Side-chain swaps in a minibinder against a bacterial toxin

Our target is the cytotoxic translational repressor of a bacterial toxin-antitoxin stability system.

Here is its sequence: MKVFYTSRVKKSVEKMPQEQQEIFYRLVKDIQLNGPVRFNWPHYGILTGTHTHHCHLSRDWVACWYETVKGIEVEVTYAGSRGKAPYAKH

And here is the starting minibinder: MSKEEIRAEAARLAREFEAEIADKLRLVLGQGSEGEDGFAPSSKAAILNLVRLFRQIKSEIAATGNEGYFNQLKDLRDYILENIKKRLA

Modelled complex:
């Protein structure tokens, strides 16, 4: 699949520790090769209602992605600290 | 496959899966899990989370007829069964 993300998300990734950046890029490659359902990634889930996929990159770092064109394109909508994630209010 | 055929096949898959894991999941629920690494794929927490995910994806297929999700539901079924087997072995 094609995977893309905005400059805002790219900048957020660049602010993460280098180890987490490398894990993030490995996730992107796994999505490209194997699709948007990554149940083998830590704490993977799909947020009901938004169809947003998420997982932990590590204990304190997470990513979110969304299938923008079914079976073709995925957008990474968040990559960064767990505390600032779109679903962190729980 | 049509969206309705996908929905029907996912429902059949889910019924078979639930029947297959019923007694095994009871065994898993009855096991202690104190001190386990919750990220380990055969941990109690991970298995329960994956079963929840299976049911969530099945519900999404019922709502949308998404064929890509149906193909991944089959892979998720196999992954759950593998990890239950490892835990109960």
């Amino acid at each position: 699949m094609k995977v893309f993300y905005t400059s805002r998300v790219k900048k957020s990734v660049e602010k993460m520790p280098q180890e987490q950046q490398e894990i993030f890029y490995r996730l992107v490659k796994d999505i490209q090769l194997n699709g948007p359902v990554r149940f083998n990634w830590p704490h993977y889930g799909i947020l009901t209602g938004t169809h947003t996929h998420h997982c932990h990159l590590s204990r304190d770092w997470v990513a979110c992605w969304y299938e923008t064109v079914k079976g073709i394109e995925v957008e990474v909508t968040y990559a960064g600290s767990r505390g600032k994630a779109p679903y962190a209010k729980h | 496959m049509s969206k309705e055929e996908i929905r029907a096949e996912a429902a059949r898959l889910a019924r078979e899966f639930e029947a297959e894991i019923a007694d095994k999941l009871r065994l898993v629920l009855g096991q202690g899990s104190e001190g386990e690494d919750g990220f380990a794929p055969s941990s109690k927490a991970a298995i329960l989370n994956l079963v929840r995910l299976f049911r969530q994806i099945k519900s999404e297929i019922a709502a949308t007829g998404n064929e890509g999700y149906f193909n991944q539901l089959k892979d998720l079924r196999d992954y759950i069964l593998e990890n239950i087997k490892k835990r109960l072995a």

Every structure and binding effect we discuss is computed rather than measured.

We begin in the binder's second helix with Ile57Arg. In this variant, the predicted hold on the target is weaker than that of the starting design. The isoleucine only grazes the target's Val37 and Ile46, and with arginine there is no reliable bound arrangement to inspect. Those target residues are nonpolar, so a charge is probably unwelcome beside them. The start remains our incumbent, meaning the best design so far.

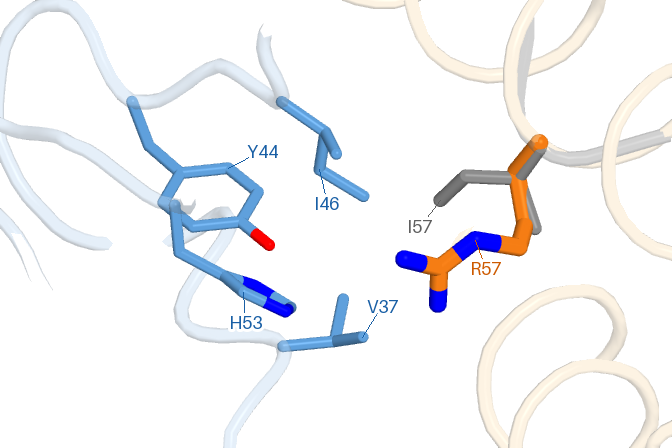
Ile57Arg is laid onto the earlier design's pose, with the old side chain gray, the new one orange, and target Val37, Tyr44, Ile46 and His53 blue. The close-ups each come from a single predicted structure, whose polar contacts are dashed; a bond that most other predictions lack is treated as absent in the text.

The Leu50Phe mutant, changed in the same helix, should bind less avidly than the incumbent. Leucine lies just within reach of the target's Phe39. You might expect a ring to pair well with that ring, but the variant cannot be placed with confidence. Perhaps the broader, stiffer side chain does not fit.

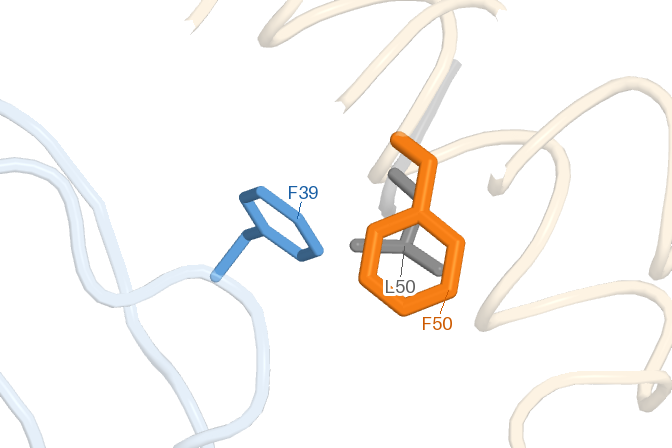
Leu50Phe is shown with target Phe39.

When Tyr79Met is applied in the third helix, contact with the target should weaken. Tyrosine rests against the target's Phe39, whereas the methionine version has no dependable pose. A flexible chain is probably a poor substitute for a flat aromatic face.

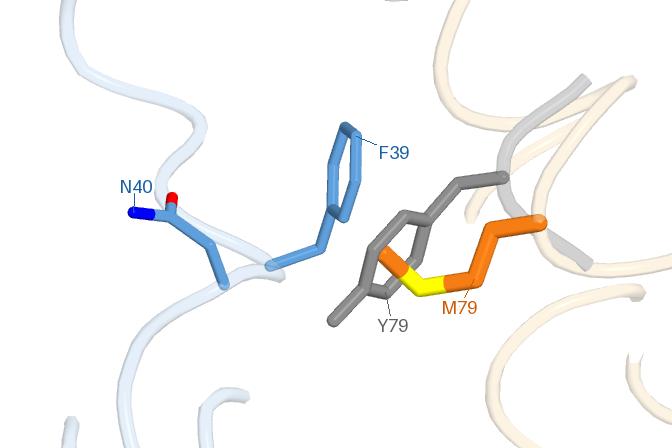
Tyr79Met appears beside target Phe39 and Asn40.

Back in the second helix, the Asn49Tyr variant has a weaker modelled hold. Asparagine brushes the target's Tyr44, and with tyrosine in its place the docking becomes uncertain. A small polar side chain may suit this spot better than a large ring.

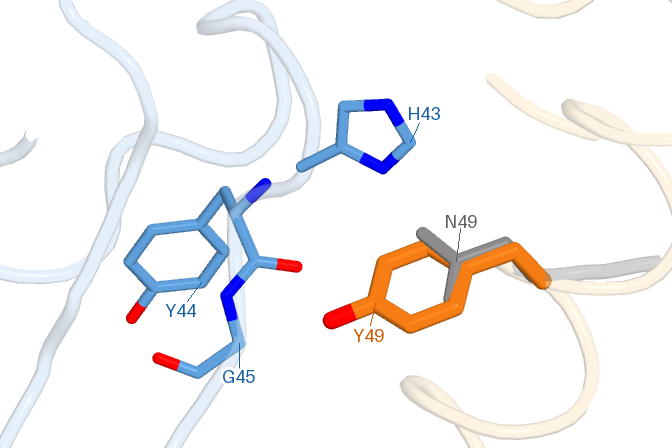
Asn49Tyr is overlaid on the earlier design's pose, near target His43, Tyr44 and Gly45.

The Glu60Gln mutant should bind less avidly than the incumbent. This second-helix glutamate makes a hydrogen bond to His51, on a strand of the target. Glutamine has nearly the same shape, yet gives no convincing complex, which suggests that the negative charge helps. Our incumbent is still the starting design.

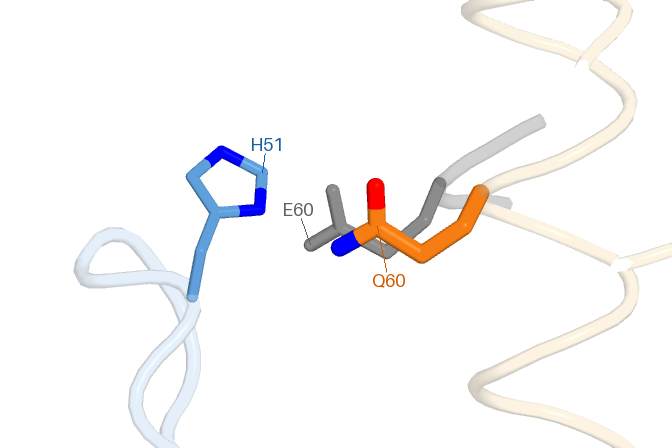
Glu60Gln is shown with target His51.

When Ile57Met is applied, contact with the target should strengthen greatly. Where isoleucine merely skimmed the surface, methionine settles against the target's Val37. Contacts also appear elsewhere: the binder's Phe39 meets the target's Ser58, and the binder's Tyr69 meets the target's Ile46. Methionine is longer and unbranched but still nonpolar, so it plausibly reaches the patch and lets its neighbours seat more closely. We carry Met57 forward in the new incumbent.

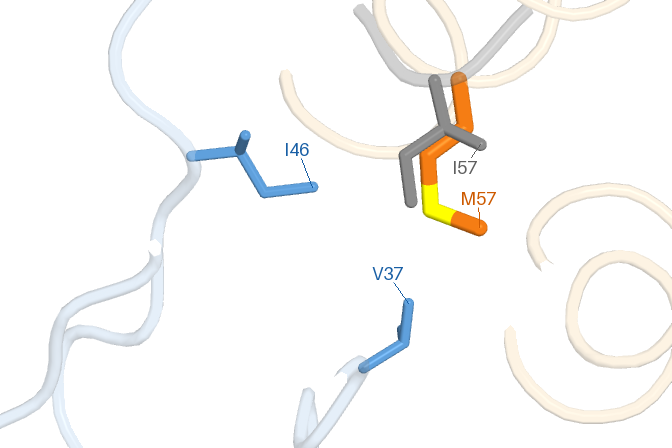
Ile57Met appears with target Val37 and Ile46.

The next step, Asp37Trp, takes us to a binder loop. In this variant, the computed hold is far weaker. Aspartate forms a salt bridge with the target's Arg59, while tryptophan only grazes the target's His43. The binder's Phe39 also loses the target's His56 and Ser58, and the binder's Gln72 loses its hydrogen bond to the backbone of target Val37. New packing between binder Leu53 and target Phe39 apparently cannot compensate. Trading a charge for a bulky ring seems to disturb more than the loop itself.

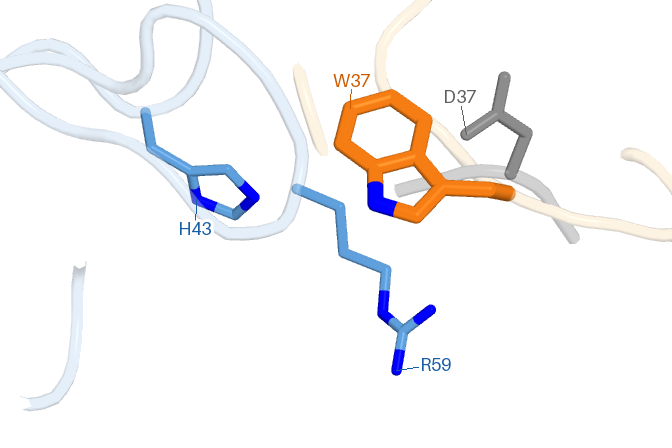
Asp37Trp is shown with target His43 and Arg59.

The Met57Val mutant should bind far less avidly than the incumbent. We give up the methionine that leans on the target's Val37, and no trustworthy pose remains. Valine is short and, like isoleucine, branches close to the backbone. The likely lesson is that this position needs reach as well as nonpolar character.

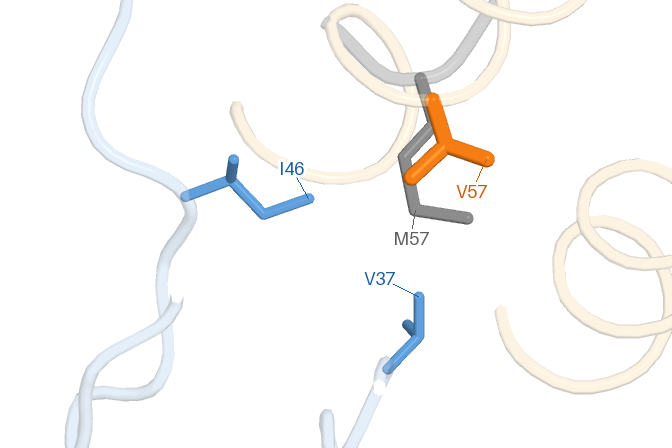
Met57Val appears beside target Val37 and Ile46.

When Gly38Ser is applied in the binder's loop, contact with the target should strengthen. Glycine, having no side chain, hardly meets the target's His43. Serine offers that histidine a hydroxyl and forms a hydrogen bond. A polar contact gained with so little added bulk is a reasonable explanation, and Ser38 joins Met57 in the incumbent.

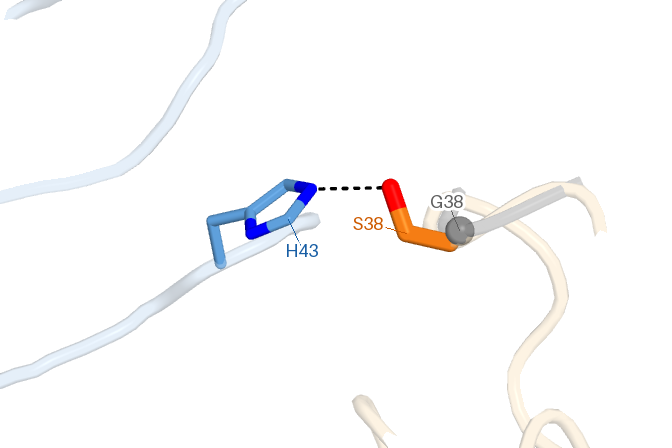
Gly38Ser is shown with target His43.

In the Ser38Asp variant, the predicted hold is about the same. Aspartate keeps the hydrogen bond to the target's His43, packs against it, and adds a salt bridge to the target's Arg59. The binder's Asp37 picks up a bridge to that arginine too. Why no benefit? The contacts alone don't say, though the cost of pulling charged groups out of water may offset the gain. We keep serine.

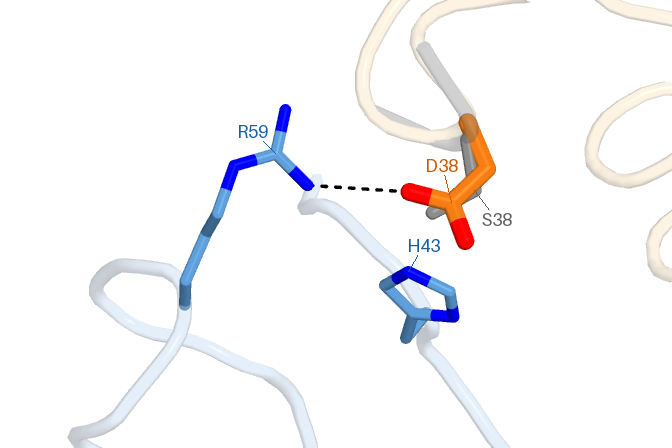
Ser38Asp appears with target His43 and Arg59.

The Met57Tyr mutant should bind far less avidly than the incumbent. Methionine's fit against the target's Val37 gives way to an uncertain placement of the binder. Tyrosine has length, but its ring is wide and rigid. Taken with arginine, isoleucine and valine, this points to a site that prefers a slender, flexible, uncharged chain.

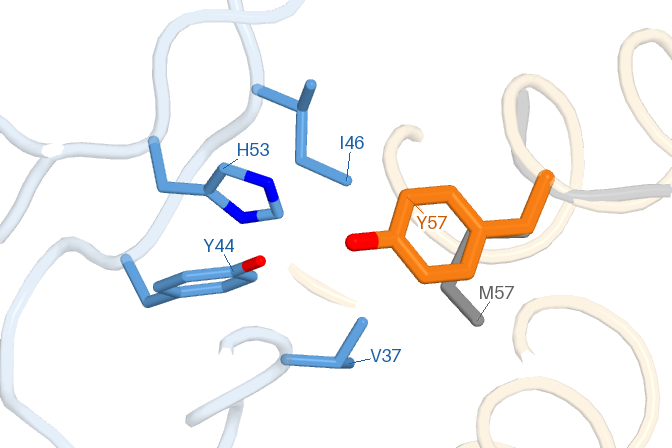
Met57Tyr is laid onto the earlier design's pose, among target Val37, Tyr44, Ile46 and His53.

When Tyr79Phe is applied, contact with the target should persist essentially unchanged. In the incumbent, this tyrosine lies against the target's Phe39 and Asn40, and phenylalanine does likewise. The swap removes only the hydroxyl, so the ring appears to do the work. With nothing to choose between them, tyrosine stays.

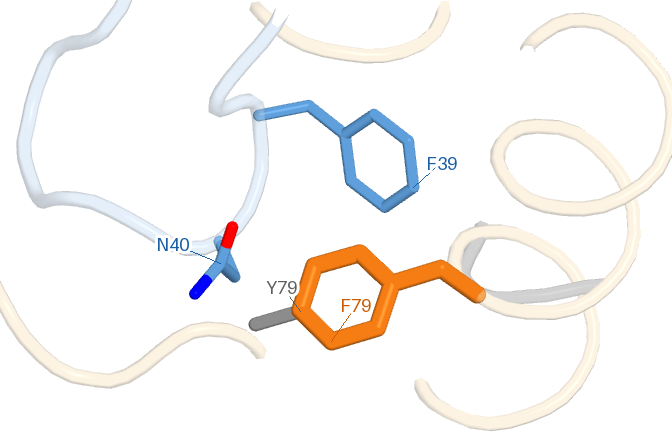
Tyr79Phe is shown beside target Phe39 and Asn40.

In the Tyr79Arg variant, the modelled hold is much weaker. Arginine still touches the target's Phe39 but no longer packs against its Asn40, and the binder's Leu50 loses its own contact with target Phe39. Arginine can pair favorably with aromatic rings in general. Here, though, both it and methionine fall short, which argues for an aromatic side chain.

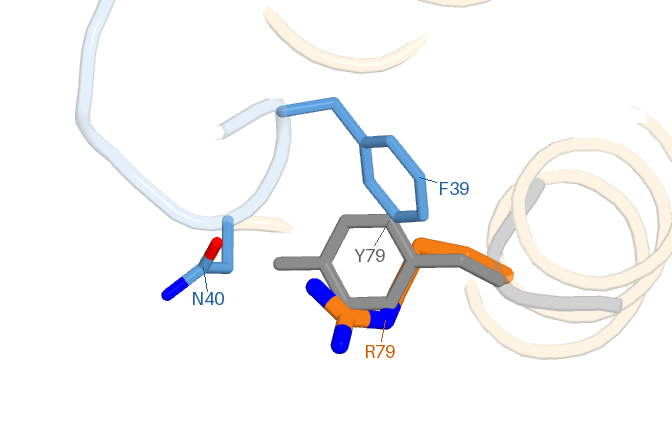
Tyr79Arg appears with target Phe39 and Asn40.

The Ser38Pro mutant should bind less avidly than the incumbent. The hydrogen bond to the target's His43 disappears, leaving a glancing touch. Proline has no polar side-chain group and also restricts the backbone. Since serine and aspartate both make the bond, while glycine and proline both fare worse than serine, the missing bond is the simplest explanation.

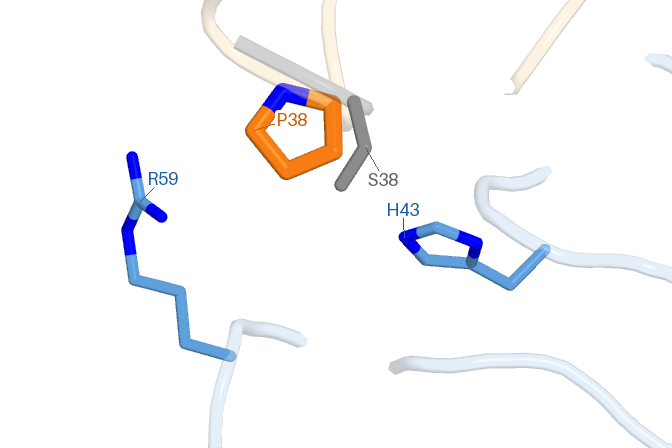
Ser38Pro is shown with target His43 and Arg59.

When Leu53Tyr is applied in the second helix, contact with the target should weaken sharply. Leucine nestles against the target's Tyr44 and Ile46, and the tyrosine version finds no credible way to sit on the target. Leucine probably fills this space already, leaving little room for a longer ring with a polar tip.

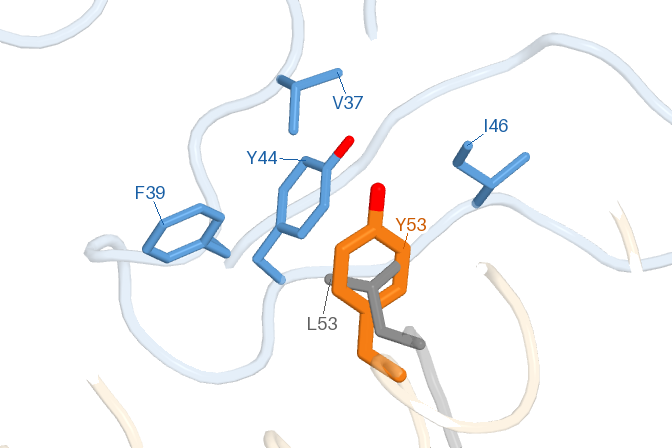
Leu53Tyr appears among target Val37, Phe39, Tyr44 and Ile46.

In the Leu76Phe variant, changed in the third helix, the expected hold is far weaker. Both side chains press on the target's Phe39, and contacts are even added: binder Asp37 bridges to target Arg59, binder Leu53 meets target Gly45, and binder Met57 reaches target Ile46. However, the binder's Leu50 comes away from target Phe39. The larger ring may distort the packing there, although the contacts do not readily explain so large a loss.

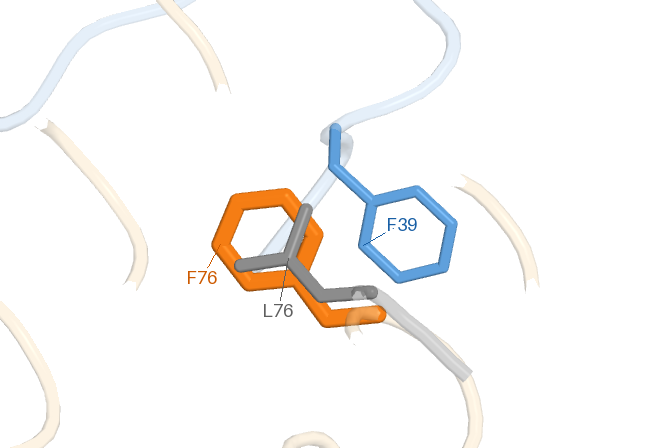
Leu76Phe is shown with target Phe39.

The Asn49Ile mutant should bind far less avidly than the incumbent. In the incumbent, the asparagine makes a hydrogen bond to the backbone of the target's Tyr44. Isoleucine's side chain cannot do that, and it only skims the target's His43 and Tyr44. Together with the earlier tyrosine swap, this suggests that the target's backbone needs a compact polar partner here.

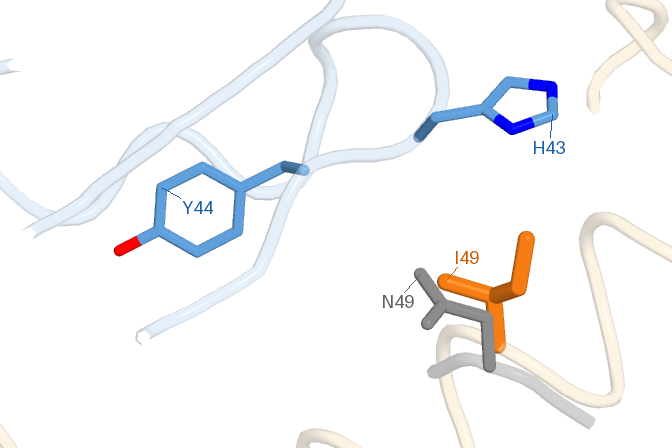
Asn49Ile appears beside target His43 and Tyr44.

The best design in the series is therefore Gly38Ser/Ile57Met, which is predicted to bind far better than the start and has a confidently modelled interface.

Its sequence is: MSKEEIRAEAARLAREFEAEIADKLRLVLGQGSEGEDSFAPSSKAAILNLVRLFRQMKSEIAATGNEGYFNQLKDLRDYILENIKKRLA

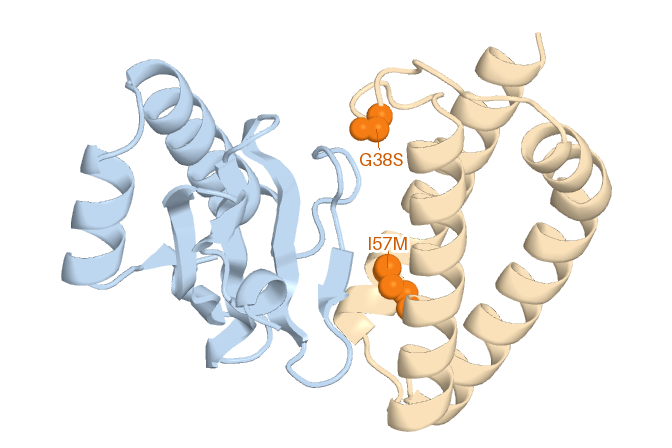
The whole final complex is shown with the target pale blue, the binder pale orange, and the side chains changed by Gly38Ser/Ile57Met as orange spheres.

So what does this target want from a binder? The predictions favor a closely fitted nonpolar core supplied by the second and third helices. The binder's Met57, Tyr69 and Gln72 cover the target's Val37, with Tyr69 also reaching target Ile46, and the binder's Leu53 lies against target Tyr44 and Ile46. Around the target's Phe39 gather the binder's Leu50, Asp75, Leu76 and Tyr79. Among the side chains tried, the binder does best with methionine at 57, leucines at 50, 53 and 76, and either tyrosine or phenylalanine at 79.

Around that core, the predictions favor well-placed polar groups on the binder: serine or aspartate at 38 for target His43, asparagine at 49 for the backbone of target Tyr44, and keeping the acidic residues at 37 and 60, though their contacts do not appear in every model. The binder's Gln56 bonds to the backbone of target Ile46, and its own Phe39 lies against target Pro42, His43, His56, Ser58 and Arg59, but neither position is varied here.

What the predictions disfavor in the binder is an aromatic ring in place of those leucines, a short, charged or ring-bearing side chain at 57, and loss of the ring at 79. They also argue against tryptophan at 37, proline at 38, and tyrosine or isoleucine at 49. Against this target, a side chain's fit appears to matter more than its size or how many neighbours it touches.